Sequence variants of a nanobody against Vibrio TusB/DsrH

A phenylalanine on a helix, with a leucine, a tryptophan and a valine nearby, marks the site considered here on the putative sulphur relay protein TusB/DsrH from Vibrio. Nothing below comes from a binding measurement; every structure and effect is predicted.

The target sequence is: MLHIIKTQSAIADAMSYVSDNDAILLVEDAVYVSNTEHSGFTHLSKSISQCYVLEADLNARGVVGFVNSNIQVVDFLGWVALTEQYQQSMTWE

The starting nanobody is: ELQLVESGGGLVQAGGSLTVSCAASGRTISTDTVGWSRQAPGKERELVAVIESDGGTDYADTVKGRFTISRDNAKNTLYLQMNSLKPEDTAMYYCAALVLGDGARSYWGQGTQVTVSG

Structure prediction before any mutation:
């Protein structure tokens, strides 16, 4: 399953439903959590290799330079590819 | 269900201009993230331009300053204005949309061929 997380406050709940076969995509304000120093980052740590973050939302917020190096940054085509790779997705906000 | 149909491709000389269109039906795309990709023979598909749900735009470095993406909400249509065309711009151009609800779904058009001759 692809978990699309739109807000910082939804991170903890969304991560409680993530399995080893899932992917996580951080979009909108959730992109702030991709910074290792963010208080919510620890929710991602166990699943860090499954984490993606949308470049356009990082650029819009001026935070692309603060993304943890283990999180994969993706553009629009990368997001489309994730929706094609996972038969089901869920949005968290 | 959202359907996307590209048009406006054709043969154009290097240095010329062309506009390709993507007509959407089945839903309005005014708040979707929509964009153009292209694929040349033997190459991987690459992003050309995108309009985000909030109206923000972004472009591939290879087309910045030459291409302009726009969306006409009244016509439910996405456009790509291509200026200063080069032979390297020769590709099949695809429209794509990402629709976000309880989950995400992606939609693609069938593509329109753009051929730039030197």

Residues are numbered sequentially along each chain, not by an antibody scheme. At the start, binder Thr33, Leu47, Val50, Ala96 and Leu98 gather around target Phe76, while framework Trp108 rests on target Leu77 and Val80. The backbone of the binder's CDR3 loop hydrogen-bonds to target strand residues Ser89 and Thr91. Each trial makes a mutation in the incumbent, the best design so far, and is judged against it.

Trial 1 makes p.Val50Lys in CDR2, where valine lies against target Phe76. Predicted affinity falls sharply. The model finds no reliable placement for the variant, probably because a long, charged side chain is a poor partner for an aromatic ring in a confined space.

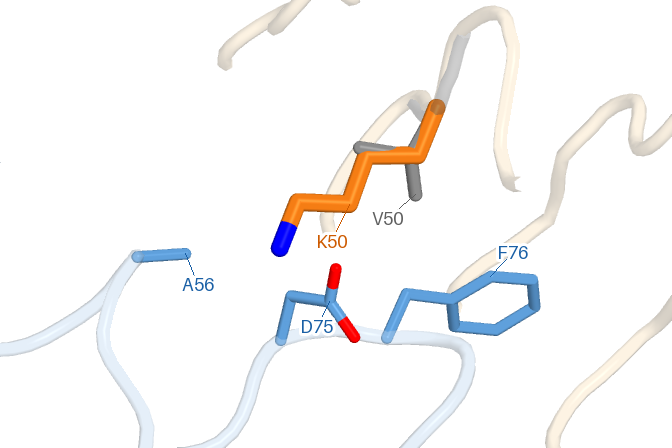
Binder p.Val50Lys is overlaid on the earlier pose, with the old side chain gray, the new one orange, and target Ala56, Asp75 and Phe76 blue. Dashes in these pictures mark polar contacts in a single prediction; the description keeps to bonds found in a majority of the models.

Trial 2 turns to CDR3 with p.Leu98Phe, replacing a leucine that touches target Phe76, Trp79 and Val80. The variant is far less likely to bind, by the model, and has no convincing docked arrangement. Phenylalanine keeps the position hydrophobic, so its larger, flatter shape is the likely difficulty.

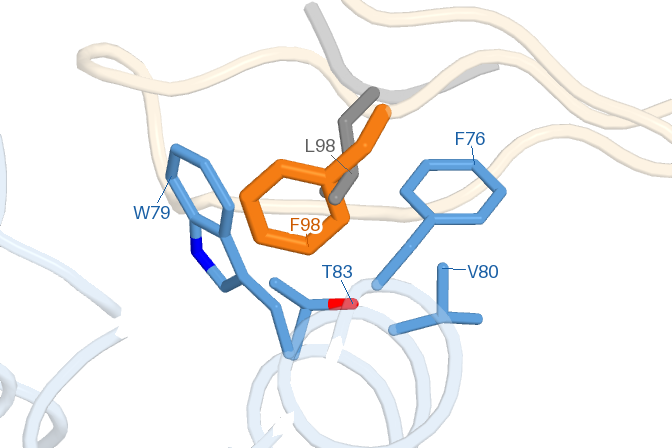
Binder p.Leu98Phe is set on the earlier pose beside target Phe76, Trp79, Val80 and Thr83.

In trial 3, p.Gly101Asn alters a CDR3 glycine whose backbone hydrogen-bonds to target Thr91. Predicted binding is much weaker, and the complex becomes uncertain. Glycine allows backbone angles that other residues find costly, and the loop may need that freedom.

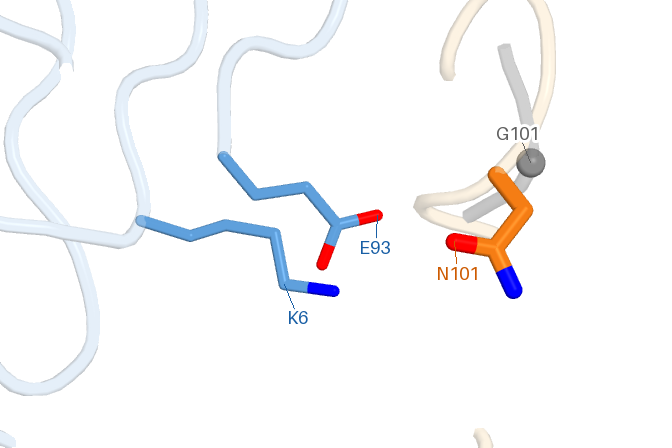
Binder p.Gly101Asn appears with target Lys6 and Glu93.

Trial 4, p.Leu98His, revisits the leucine facing target Phe76, Trp79 and Val80. The mutation is predicted to impair binding severely, leaving no dependable contacts to inspect. A rigid, polar ring plausibly matches neither the shape nor the oily character of this patch.

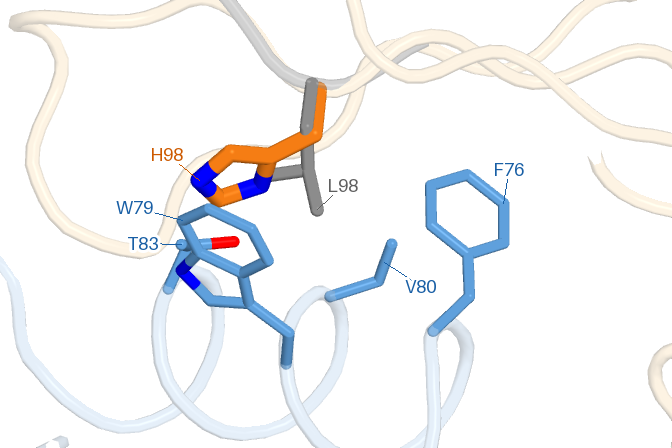
Binder p.Leu98His is superimposed on the earlier pose near target Phe76, Trp79, Val80 and Thr83.

Trial 5 introduces p.Ala104Arg in CDR3, where the alanine backbone hydrogen-bonds to target Ser89. The result is a far poorer predicted binder with no settled position on the target. Arginine has the same backbone groups, so its bulk or charge may be what keeps the loop from lying against the strand.

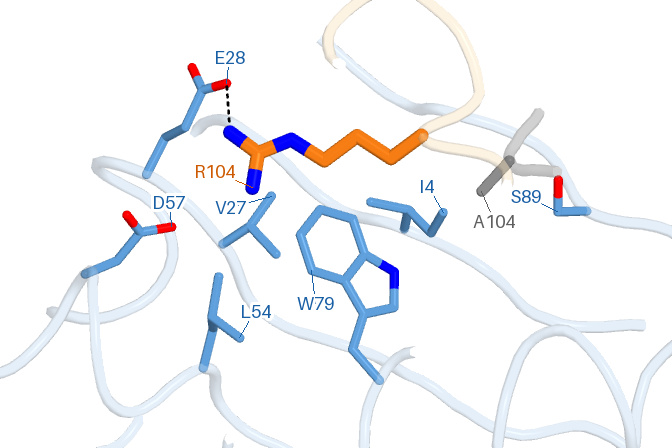
Binder p.Ala104Arg is shown among target Ile4, Glu28, Asp57, Trp79 and Ser89.

Trial 6 tests p.Leu98Thr, shortening the side chain that meets target Phe76, Trp79 and Val80. Predicted affinity falls. The nanobody adopts a different pose, in which Thr98 touches target Leu77 instead. Threonine may be too small and polar to hold the original patch.

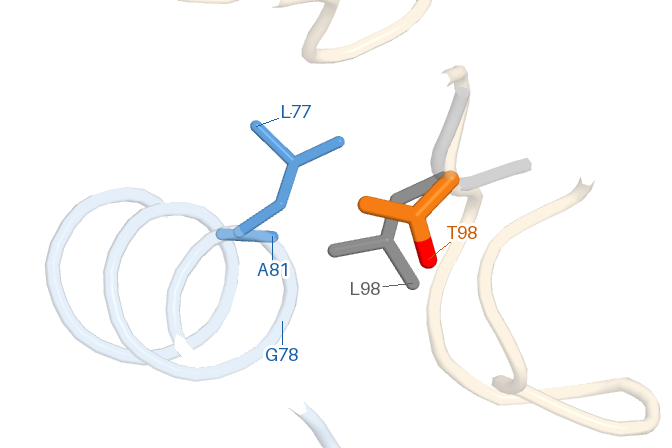
Binder p.Leu98Thr is drawn with target Leu77, Gly78 and Ala81, the old binder overlaid on the new pose.

Trial 7, p.Leu98Glu, puts an acid where leucine contacts target Phe76, Trp79 and Val80. By the model, this variant is much less likely to bind. No trustworthy complex emerges, consistent with the cost of stripping water from a carboxylate and burying it among nonpolar groups. The starting design is still the incumbent.

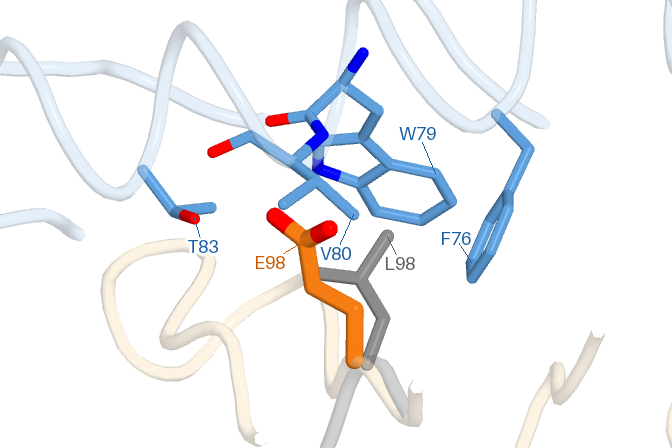
Binder p.Leu98Glu is placed on the earlier pose by target Phe76, Trp79, Val80 and Thr83.

Trial 8, p.Leu98Ile, puts an isomer in place of the leucine on target Phe76, Trp79 and Val80. Predicted affinity rises sharply, and this variant becomes the incumbent. Ile98 keeps the same partners, while binder Asp58 gains a hydrogen bond to target Asn59. Isoleucine branches closer to the backbone without giving up size or hydrophobicity, which may seat the nanobody better, although its unchanged partners do not themselves explain so large a gain.

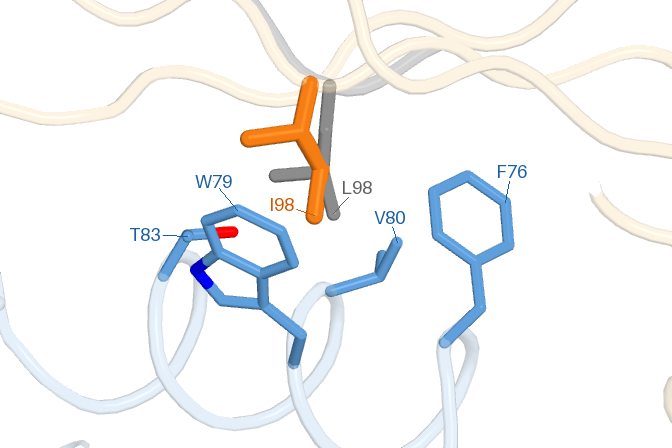
Binder p.Leu98Ile appears with target Phe76, Trp79, Val80 and Thr83.

Trial 9 makes p.Leu100Trp at a CDR3 leucine that leans on target Trp79. Predicted binding is far weaker. The new indole retains that contact and also reaches target Ile4, Lys6 and Thr91, so lost packing cannot explain the result. Perhaps the ring strains the loop; touching more of a target need not mean fitting it better.

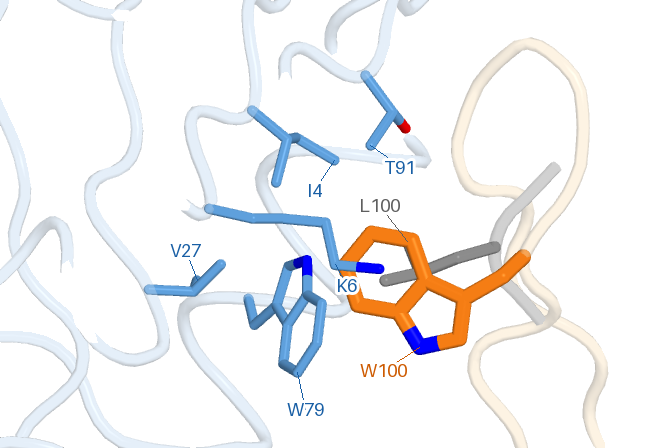
Binder p.Leu100Trp is shown with target Ile4, Lys6, Val27, Trp79 and Thr91.

In trial 10, p.Ile98Tyr replaces the isoleucine resting on target Phe76, Trp79 and Val80. Predicted affinity falls steeply, and the model cannot place the nanobody with confidence. Together with phenylalanine and histidine, tyrosine suggests that this spot accommodates rings poorly, even though the target side is aromatic.

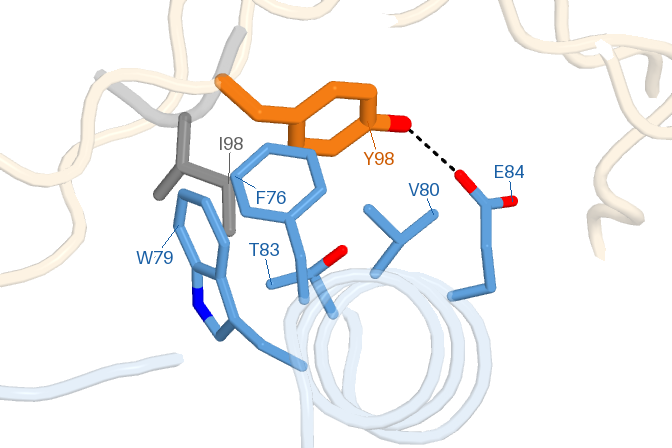
Binder p.Ile98Tyr is drawn beside target Phe76, Trp79, Val80, Thr83 and Glu84.

Trial 11 applies p.Glu52Leu in CDR2, where glutamate touches target Ala56 and lies near the similarly charged target Asp57. The mutation is predicted to improve binding and joins Ile98 in the incumbent. Leu52 contacts both of those residues, and binder Asp58 now nestles against target Ala56 and Asn59. The likely benefit is a compact nonpolar contact in place of repulsion between acids.

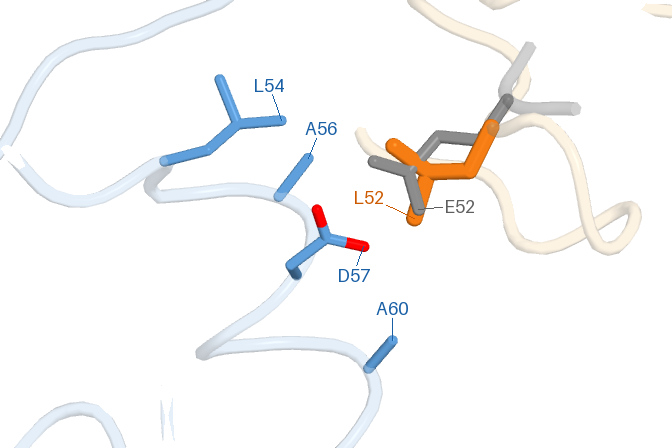
Binder p.Glu52Leu appears with target Leu54, Ala56, Asp57 and Ala60.

Trial 12 makes p.Asp54Trp at a CDR2 aspartate that only grazes target Arg61. The variant is a better predicted binder and takes over as incumbent. Trp54 lies against target Glu28 and Ala60 and hydrogen-bonds to target Asp57. The indole probably helps by covering surface that aspartate cannot reach, while replacing a negative charge near target acids with a hydrogen-bond donor.

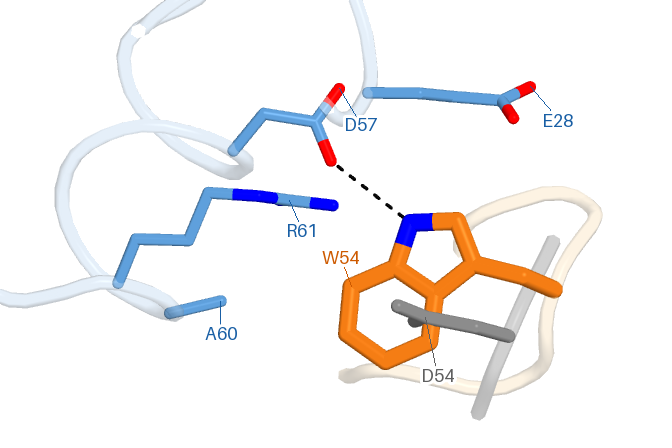
Binder p.Asp54Trp is shown with target Glu28, Asp57, Ala60 and Arg61.

Trial 13 makes p.Gly35Trp at a CDR1 glycine in marginal contact with target Phe76. Predicted binding is much weaker, with no credible docking. The absence of a side chain here may leave room for the target's ring, room that tryptophan would take up.

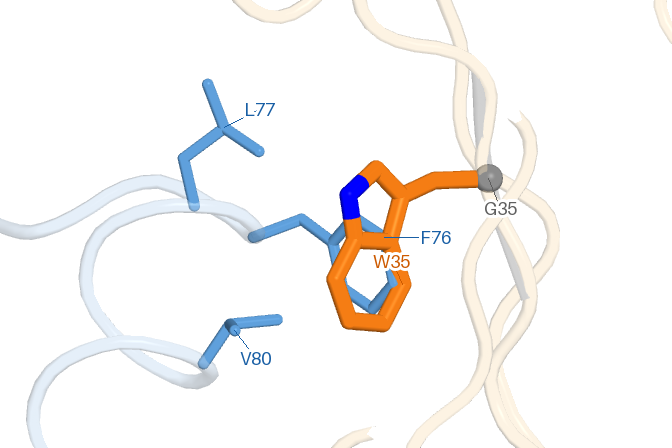
Binder p.Gly35Trp is overlaid on the earlier pose with target Phe76, Leu77 and Val80.

In trial 14, p.Ala96Tyr enlarges a CDR3 residue that sits against target Phe76. This is predicted to impair binding greatly. Tyr96 touches target Phe76 and Val80, but elsewhere binder Leu47 loses its packing with target Asp75, binder Trp54 with target Glu28, and binder Asp58 with target Ala56. The pattern suggests a wedge that props the surfaces apart.

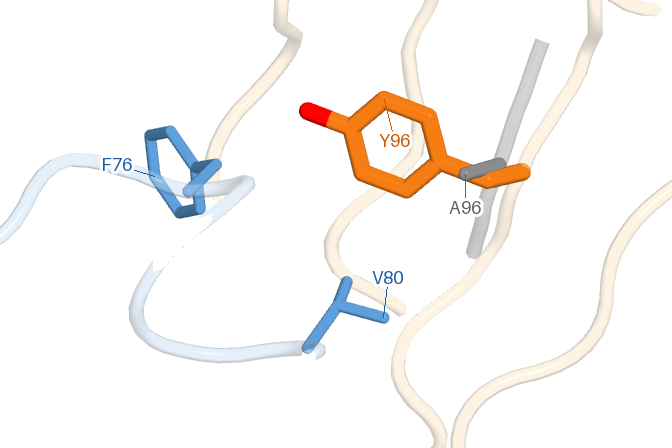
Binder p.Ala96Tyr is drawn with target Phe76 and Val80.

Trial 15, p.Leu52Arg, puts a positive charge where leucine meets target Ala56 and Asp57. The variant is a far poorer predicted binder, and its placement is unresolved. Since leucine outperforms both glutamate and arginine, a compact nonpolar fit seems to matter more here than a possible salt bridge.

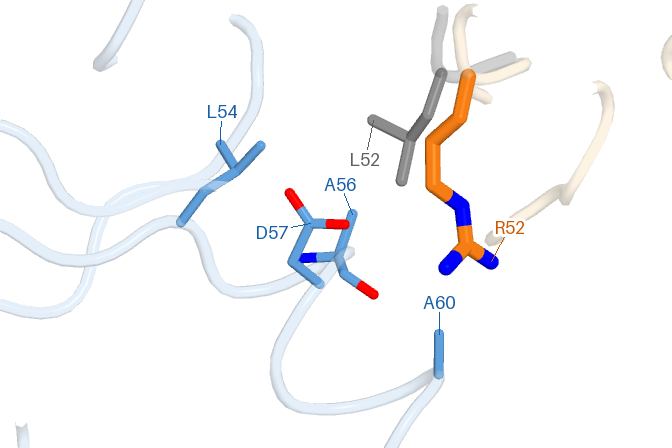
Binder p.Leu52Arg is set on the earlier pose beside target Leu54, Ala56, Asp57 and Ala60.

Trial 16 tests p.Ala97Val at a CDR3 alanine that just brushes target Phe76. Predicted affinity is about the same, and the incumbent stays. Valine makes equally little contact, probably because this side chain points away from the interface.

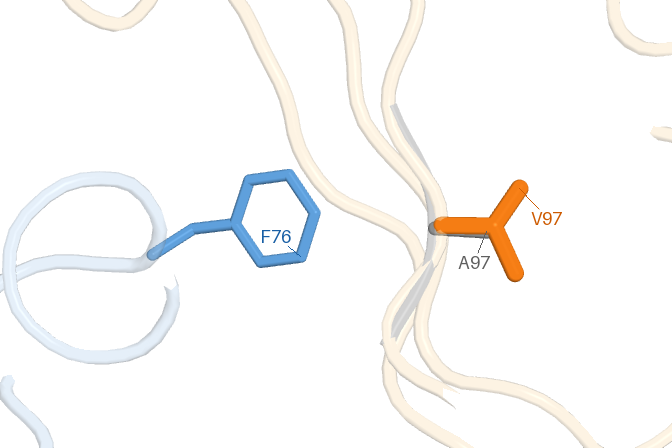
Binder p.Ala97Val appears with target Phe76.

The best design overall carries p.Glu52Leu, p.Asp54Trp and p.Leu98Ile. It is a far better predicted binder than the start, with a confidently modelled interface.

Its sequence is: ELQLVESGGGLVQAGGSLTVSCAASGRTISTDTVGWSRQAPGKERELVAVILSWGGTDYADTVKGRFTISRDNAKNTLYLQMNSLKPEDTAMYYCAAIVLGDGARSYWGQGTQVTVSG

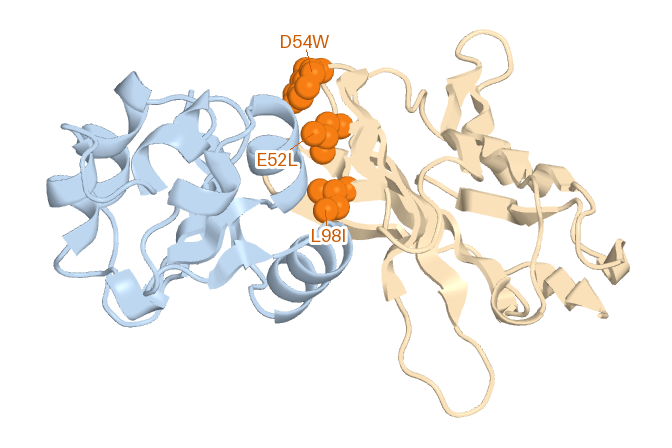
The whole final complex shows the target in pale blue and the binder in pale orange, with binder Leu52, Trp54 and Ile98 as orange spheres.

The predictions favor a close nonpolar fit around target Phe76, Leu77, Trp79 and Val80. Binder position 98 does best with isoleucine, ahead of leucine, while rings, threonine and glutamate fare worse. Around target Phe76, the model prefers binder Val50 to lysine, and the small Gly35 and Ala96 to large aromatics. Binder Thr33, Ser37, Leu47, Ser106 and Trp108 complete this surface, though no trial tests them.

Toward the target's strands, the predictions favor keeping binder Leu100, Gly101 and Ala104 over the bulkier replacements tried. Beside target Glu28, Ala56, Asp57 and Ala60, they favor uncharged CDR2 side chains: leucine at binder position 52, and at 54 a tryptophan that both packs and hydrogen-bonds. By the model, the things to avoid are charge against the hydrophobic patch, charge of either sign at binder position 52, and added bulk where the surfaces already meet.